# A minibinder on the edge strand of Rus resolvase

The surface covered by this binder is an exposed β-strand near the target's N-terminus, together with the adjoining face of the sheet and part of a flanking helix. The target is Rus, a Holliday junction resolvase from an uncultured Caudovirales phage, and the binder is a 67-residue miniprotein. The structures, and every effect on binding, come from computational prediction rather than measurement.

Target sequence: MSISVCFYVDTTPVPKGRPRFRSMGKFVSTYTDTKTRSFEALIAEQAKDAMGDMEPLETPLTVFLHFTLPIPASASKKAKEALLNAPHTKKPDIDNLCKSVLDGMAGIIFKNDGQIASLHATKKYGNVGFINVLVKEEND

Starting binder: QPELGPFRFSFVVDTEYAKEIAKELQKAIEEEYEKEKKKAGDDDKEKLEAFYENLQQFAESIKLISQ

Backbone model:
């Protein structure tokens, strides 16, 4: 008996940025910007809601991530029609988007992202931002 | 930031039944969309349509689990 976890977040996906640094004399510290933290919190909230009282999965996992990024509001009506559901091939990079989602669900859905044996991700244009997440347990 | 719809879908499923659950979810989403569309003001209809299109794609993607 295997399970899958399914949820979405109705928001514009935010990429994991490069580590930011601040100087503290001869020490350097890192931090995550507020926008990334807010997105990861939304992911965590939905992940917790899906899991309920369940402990994080410890099995091998296949993950599906489907990103929808908004068409620029300044685009013409004709351009908006042409872009709808088209592949999104501009910034933010899909690998950085994946990183923020995985960080948001770490410790909730799975103990360690090392459990992820297969990751499938897509990035497309749409009228509003959206991310859907599917996490499948793999058995032998 | 984006508004959440009138209800949310976050759940665990038995992977064996993912395809059937996806179909049931698509029906529920369509019924809820028709209900919400009747309540929506003109200013909200475009966003409402976009949100429910995304929900239908979410439900369709659940079929990938059965593969």

Binder residues F11, V13 and T15 pair their backbones with target C6, S4 and S2. The binder's second helix lies across the sheet, bringing F51, L55 and F58 against an aromatic patch around target Y8 and F130. Each candidate is made from the best design so far, the template, and compared with it. All replacements are in the binder.

## 1. N54R

With N54R, the candidate is predicted to bind worse than the starting design. N54, in the second helix, rests on target F130. Arginine keeps that contact, reaches target V128 and forms a salt bridge with target D10, while binder A50 loses its contact with V128. The charge pair may not repay the cost of ordering a long, exposed side chain.

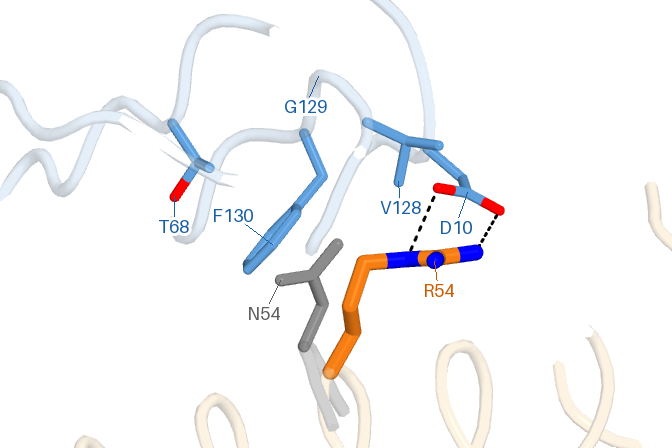
N54R near target D10, V128 and F130, with the old side chain in gray, the new one in orange and target residues in blue. Dashes in these pictures mark polar contacts in a single prediction; a bond that most other predictions lack is treated as absent in the text.

## 2. E16T

The replacement E16T greatly reduces predicted binding. Neither side chain at this loop position makes lasting contact with the target, yet the binder shifts. Its F11 loses both packing and backbone pairing with target C6 and lies against target S4 instead. Disturbed strand pairing plausibly accounts for the loss, though the contacts do not reveal why it occurs.

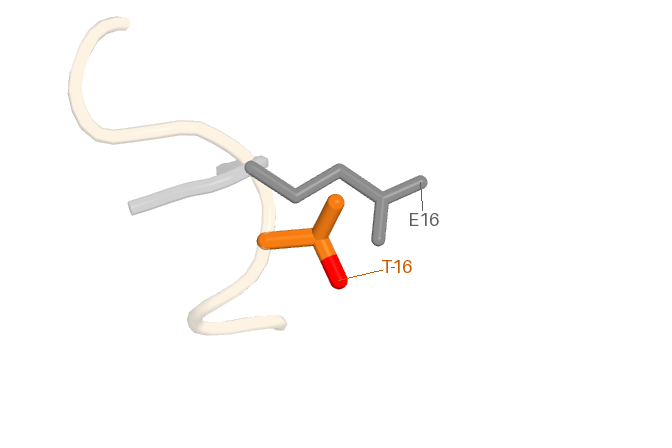
E16T, with the old binder overlaid on the new pose and no target residue near enough to draw.

## 3. S10A and V13F

Together, S10A and V13F are favored by the calculation. In the loop before the binder's strand, S10 touches target F7 and A50, whereas alanine touches target D49 and A50. Within the strand, phenylalanine preserves valine's backbone bond and packing with target S4 and extends to target C6 and L134. Binder V12 also gains target M51.

Fuller coverage of nonpolar surface is a likely benefit, but the effects of the two replacements cannot be separated. This candidate becomes the template.

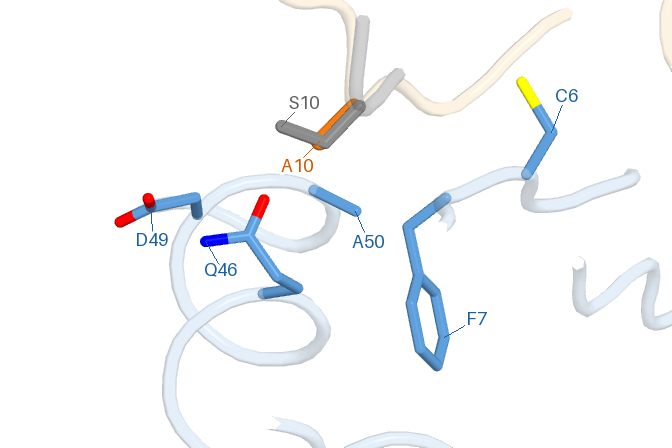
S10A beside target F7, Q46, D49 and A50.

## 4. A10K and D14T

The candidate carrying A10K and D14T is predicted to bind worse. Lysine retains alanine's partners, adds target F7 and hydrogen-bonds to target Q46. Strand position 14 touches target M1 either way. Elsewhere the changes are mixed, with binder F9 leaving target C6 and binder L64 meeting target F64. Partial burial of the lysine's charge could be costly, although either replacement may be responsible.

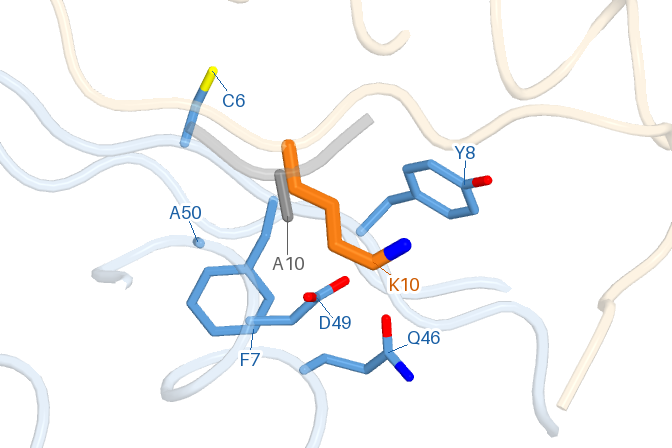
A10K with target F7, Q46, D49 and A50.

## 5. T15V

Predicted binding is reduced by T15V. Just past the binder's strand, threonine pairs with the backbone of target S2 and makes further hydrogen bonds to target S2 and S4. Valine keeps the backbone pairing and the packing on S2 but loses the other bonds. Because the two side chains are nearly the same shape, the comparison points to the hydroxyl as the useful feature.

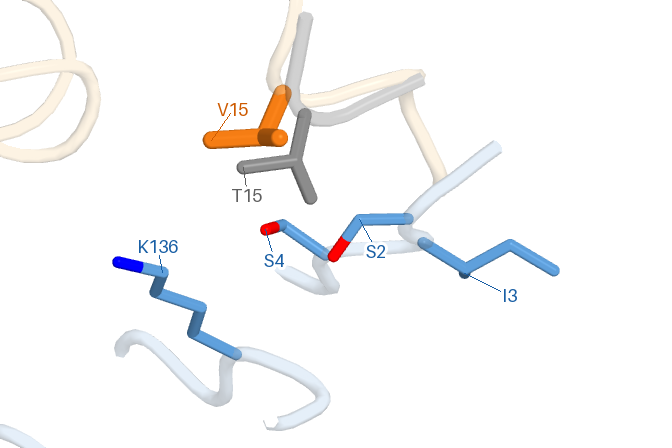
T15V alongside target S2, I3, S4 and K136.

## 6. E16T

On the present template, E16T leaves predicted binding essentially unchanged. Position 16 again has no persistent target partner before or after. The contrast with candidate 2 suggests that the template containing A10 and F13 holds its position more securely, and so tolerates a change that the starting design does not. The template keeps E16.

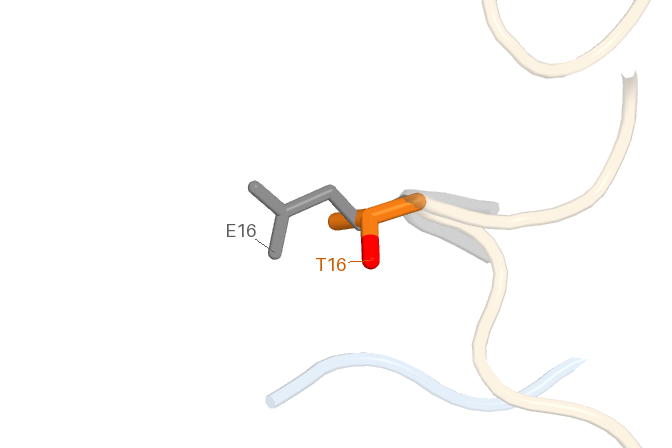
E16T, with no target residue within drawing range.

## 7. N54R

Applied to the current template, N54R is predicted to bind about equally well. As in candidate 1, arginine adds a salt bridge with target D10 and packing on target V128 to the existing F130 contact. Binder K47 and A50 both lose V128, so the gain may be only an exchange. Arginine brings no predicted advantage in either background, and N54 stays.

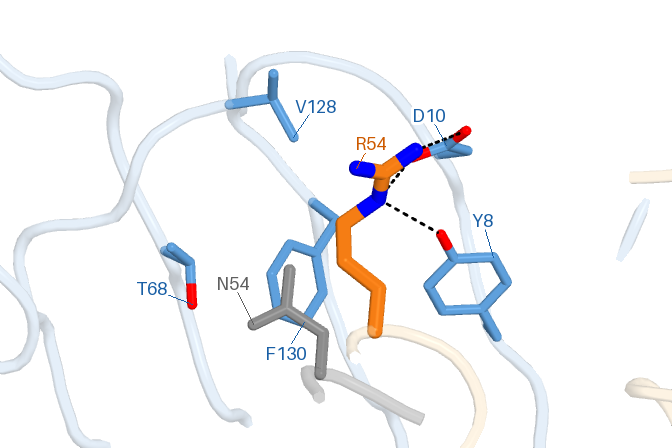
N54R among target Y8, D10, V128 and F130.

## 8. L4N

The calculation is largely indifferent to L4N. Leucine, in the binder's N-terminal loop, only grazes target D10 and Q46, and asparagine finds no regular partner. There appears to be little here to lose, and the replacement is not kept.

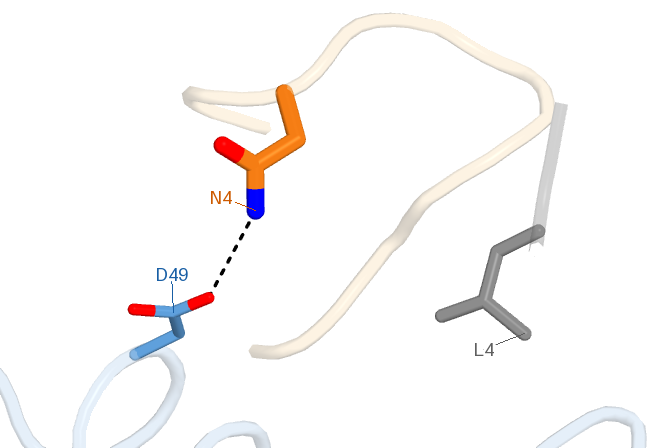
L4N near target D49, with the old binder overlaid on the new pose.

## 9. A10W and F51L

The combination of A10W and F51L is disfavored by the calculation. Tryptophan adds target F7 to alanine's contacts. In the second helix, F51 spans target Y8, D10 and F130, but leucine reaches only D10. Withdrawal from the aromatic patch is a reasonable explanation. The bulk at position 10 may also matter, since nearby binder V12 loses target I3.

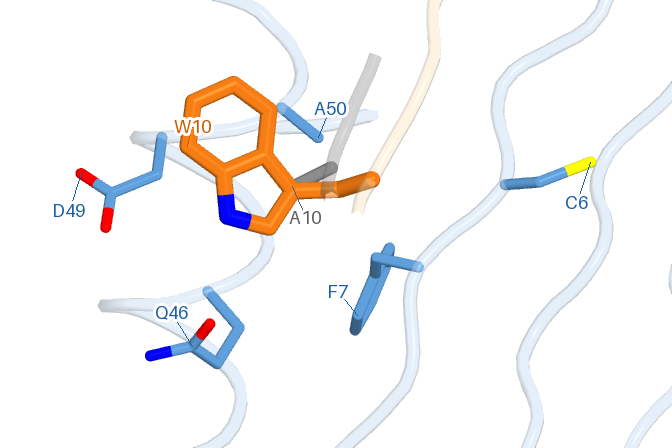
A10W next to target F7, Q46, D49 and A50.

## 10. F58Y and I65W

With F58Y and I65W, both in the second helix, predicted binding is about the same. Tyrosine keeps most of phenylalanine's packing, trades target V133 for F130, and hydrogen-bonds to the backbone of target C6 and F7. Tryptophan retains isoleucine's partners and adds target H66 and N132. The new bonds may merely replace bonds to water, or the two replacements may offset each other. Neither is carried forward.

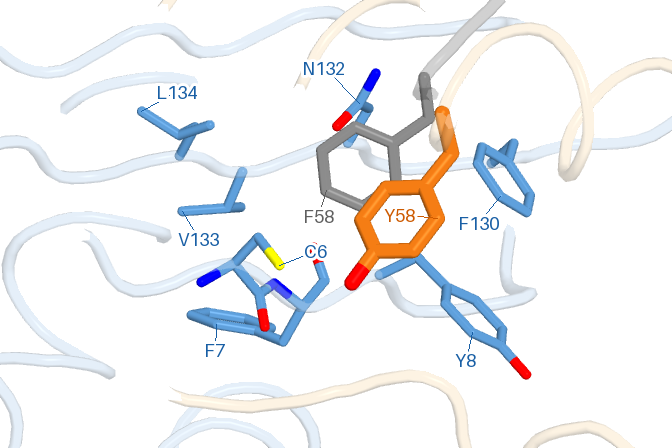
F58Y against target C6, F7, Y8, F130 and N132.

## 11. F7G and F11W

A candidate with F7G and F11W is predicted to bind worse. The backbone hydrogen bonds survive, from loop position 7 to target Y8 and from strand position 11 to target C6. Tryptophan, however, loses phenylalanine's packing on C6, as does binder F9. The larger ring may fit poorly over the cysteine, and glycine may loosen the loop, but their shares are unresolved.

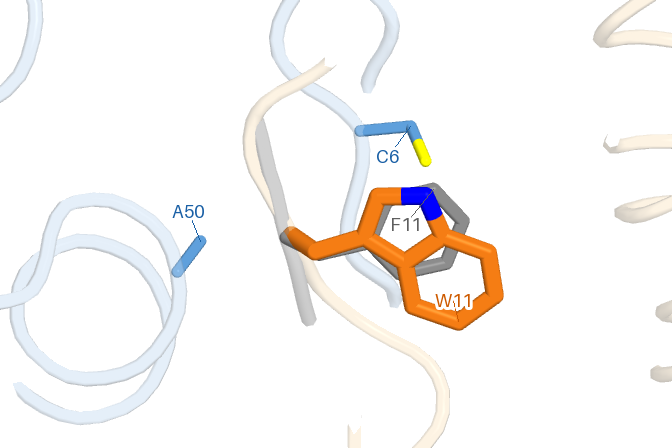
F11W with target C6 and A50.

## 12. F9W and F13Q

Predicted binding is sharply reduced by F9W and F13Q. In the template, loop residue F9 lies on target C6 and Y8, while F13 covers target S4, C6 and L134. Both new side chains make only glancing contact, and position 13 loses its backbone bond to S4. Glutamine has the same backbone groups as phenylalanine, so side-chain packing at one or both positions probably helps hold the strands together.

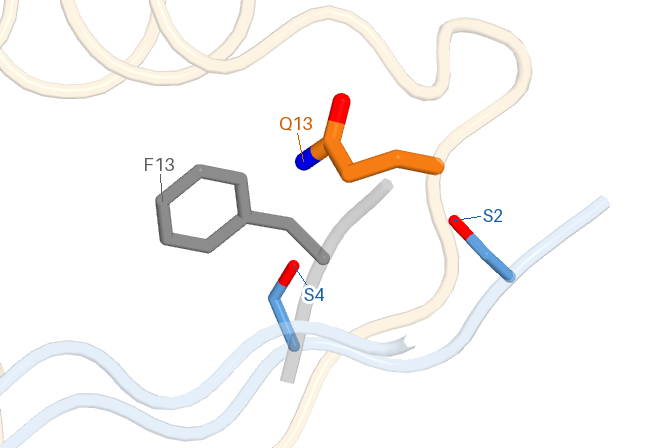
F13Q near target S2 and S4, with the old binder overlaid on the new pose.

## 13. I65L

The replacement I65L has no appreciable effect on predicted binding. Near the end of the second helix, either isomer packs against target F64 and L134 and bonds through its backbone to target K136. Leucine also leans on K136. This site seems to accept either aliphatic shape, and the template retains I65.

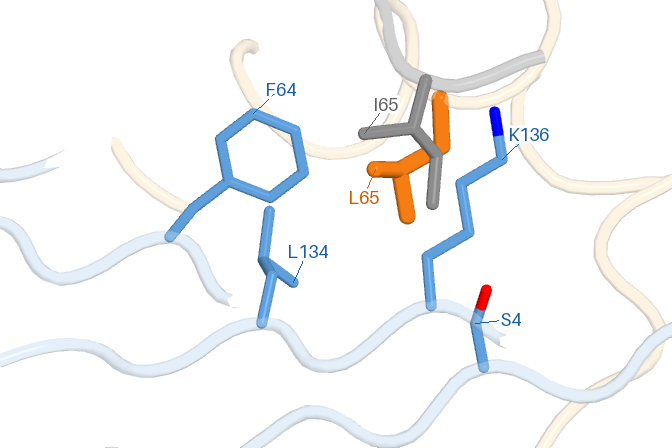
I65L beside target F64, L134 and K136.

## 14. F13Q and F58T

Pairing F13Q with F58T is strongly disfavored by the calculation. Glutamine again gives up the backbone bond to target S4 and now touches only target M1. Threonine keeps target C6 and hydrogen-bonds to target N132, but lacks the ring's contacts with target F7, Y8 and V133. The binder shifts, and its A10 leaves the target helix.

Removing both rings probably strips the interface of its nonpolar center. Both candidates containing F13Q fare much worse, although neither tests it alone.

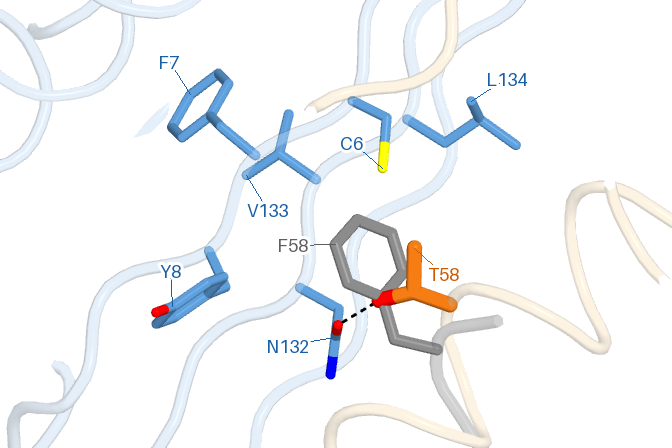
F58T with target C6, F7, Y8, N132 and V133.

## 15. G5Q

Predicted binding is improved by G5Q. Glycine in the N-terminal loop has no stable target contact, whereas glutamine hydrogen-bonds through its backbone to target D10. Binder R8 also gains a bond to the backbone of target Y8. Since the new bond at position 5 uses the main chain, the benefit may come from restricting a flexible loop rather than from the glutamine amide. This candidate becomes the template.

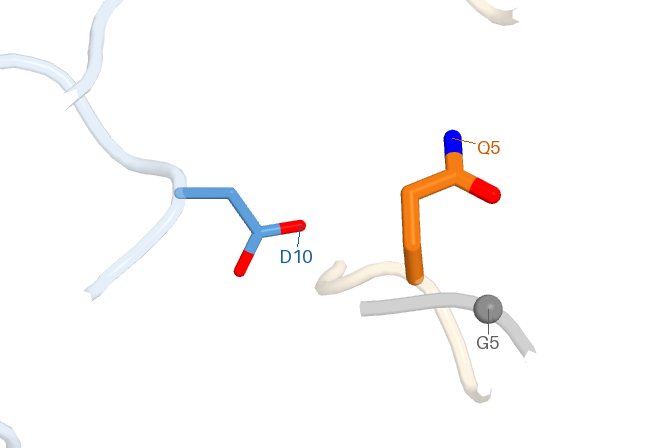
G5Q next to target D10.

## 16. A18D and L25I

With A18D and L25I, the candidate is predicted to bind much worse. Both positions lie in the first helix and have no regular target contact in the template. In a shifted pose, aspartate forms a salt bridge with target K136 and isoleucine meets target C6, while the loop bonds from binder Q5 and R8 to target D10 and Y8 disappear. The new contacts probably reflect displacement of the binder from a better arrangement.

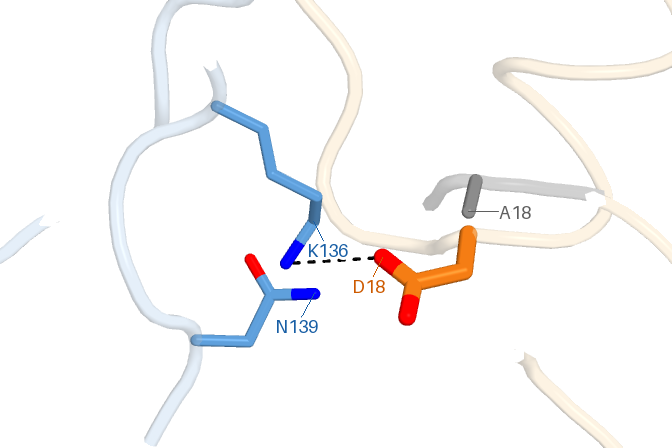
A18D near target K136 and N139, with the old binder overlaid on the new pose.

## 17. N54V

The calculation disfavors N54V. Valine touches target F130 just as asparagine does, while binder K47 loses target V128 and binder I65 gains packing on target K136. These small changes do not clearly explain the result. One possibility is that β-branched valine suits the helix poorly. The template keeps N54.

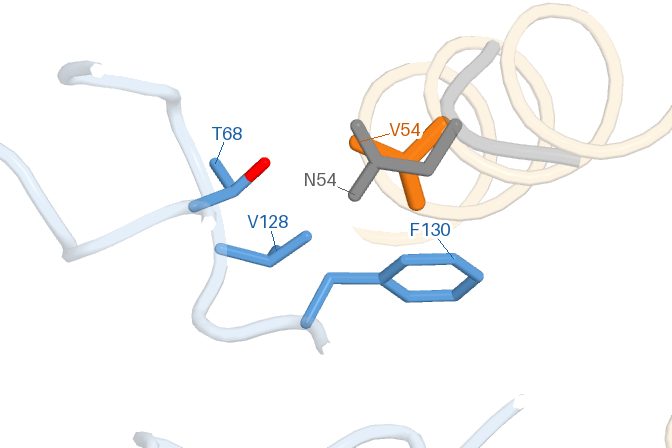
N54V among target T68, V128 and F130.

## The resulting design

The best design is candidate 15, which carries G5Q, S10A and V13F and is predicted to bind far better than the starting binder.

Final sequence: QPELQPFRFAFVFDTEYAKEIAKELQKAIEEEYEKEKKKAGDDDKEKLEAFYENLQQFAESIKLISQ

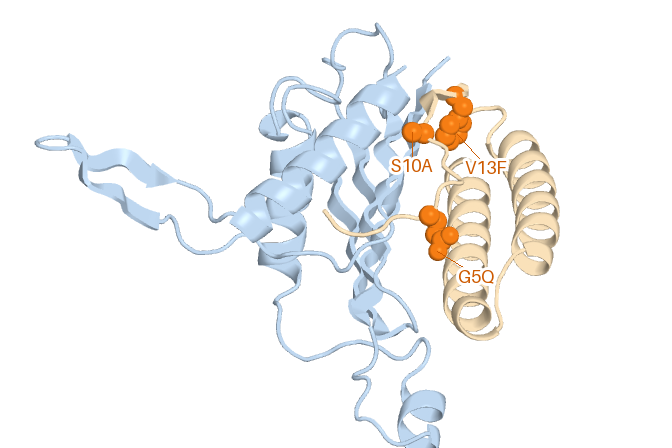
The final complex, with the target in pale blue, the binder in pale orange and the side chains introduced by G5Q, S10A and V13F as orange spheres.

## What this target wants from a binder

The predictions favor a binder that pairs its backbone with target S2, S4 and C6 and covers the adjacent sheet with nonpolar side chains. Phenylalanines at binder positions 9, 11, 13 and 58 surround target C6, while binder F51 and L55 cover target Y8 and F130. Position 15 is best served by threonine's hydroxyl. In the leading loop, glutamine is preferred to glycine at 5, and the favored designs have a small alanine at 10. Position 65 tolerates different hydrophobic side chains, and neither arginine nor valine improves on asparagine at 54.

The calculation disfavors candidates that exchange the rings at 13, 51 or 58 for smaller or polar groups, put tryptophan at 9, 10 or 11, or alter the first helix at 18 and 25, although all this evidence comes from paired replacements. Added salt bridges and bulk bring no reliable predicted gain, and changes that disturb the strand pairing or shift the binder are the ones most to be avoided.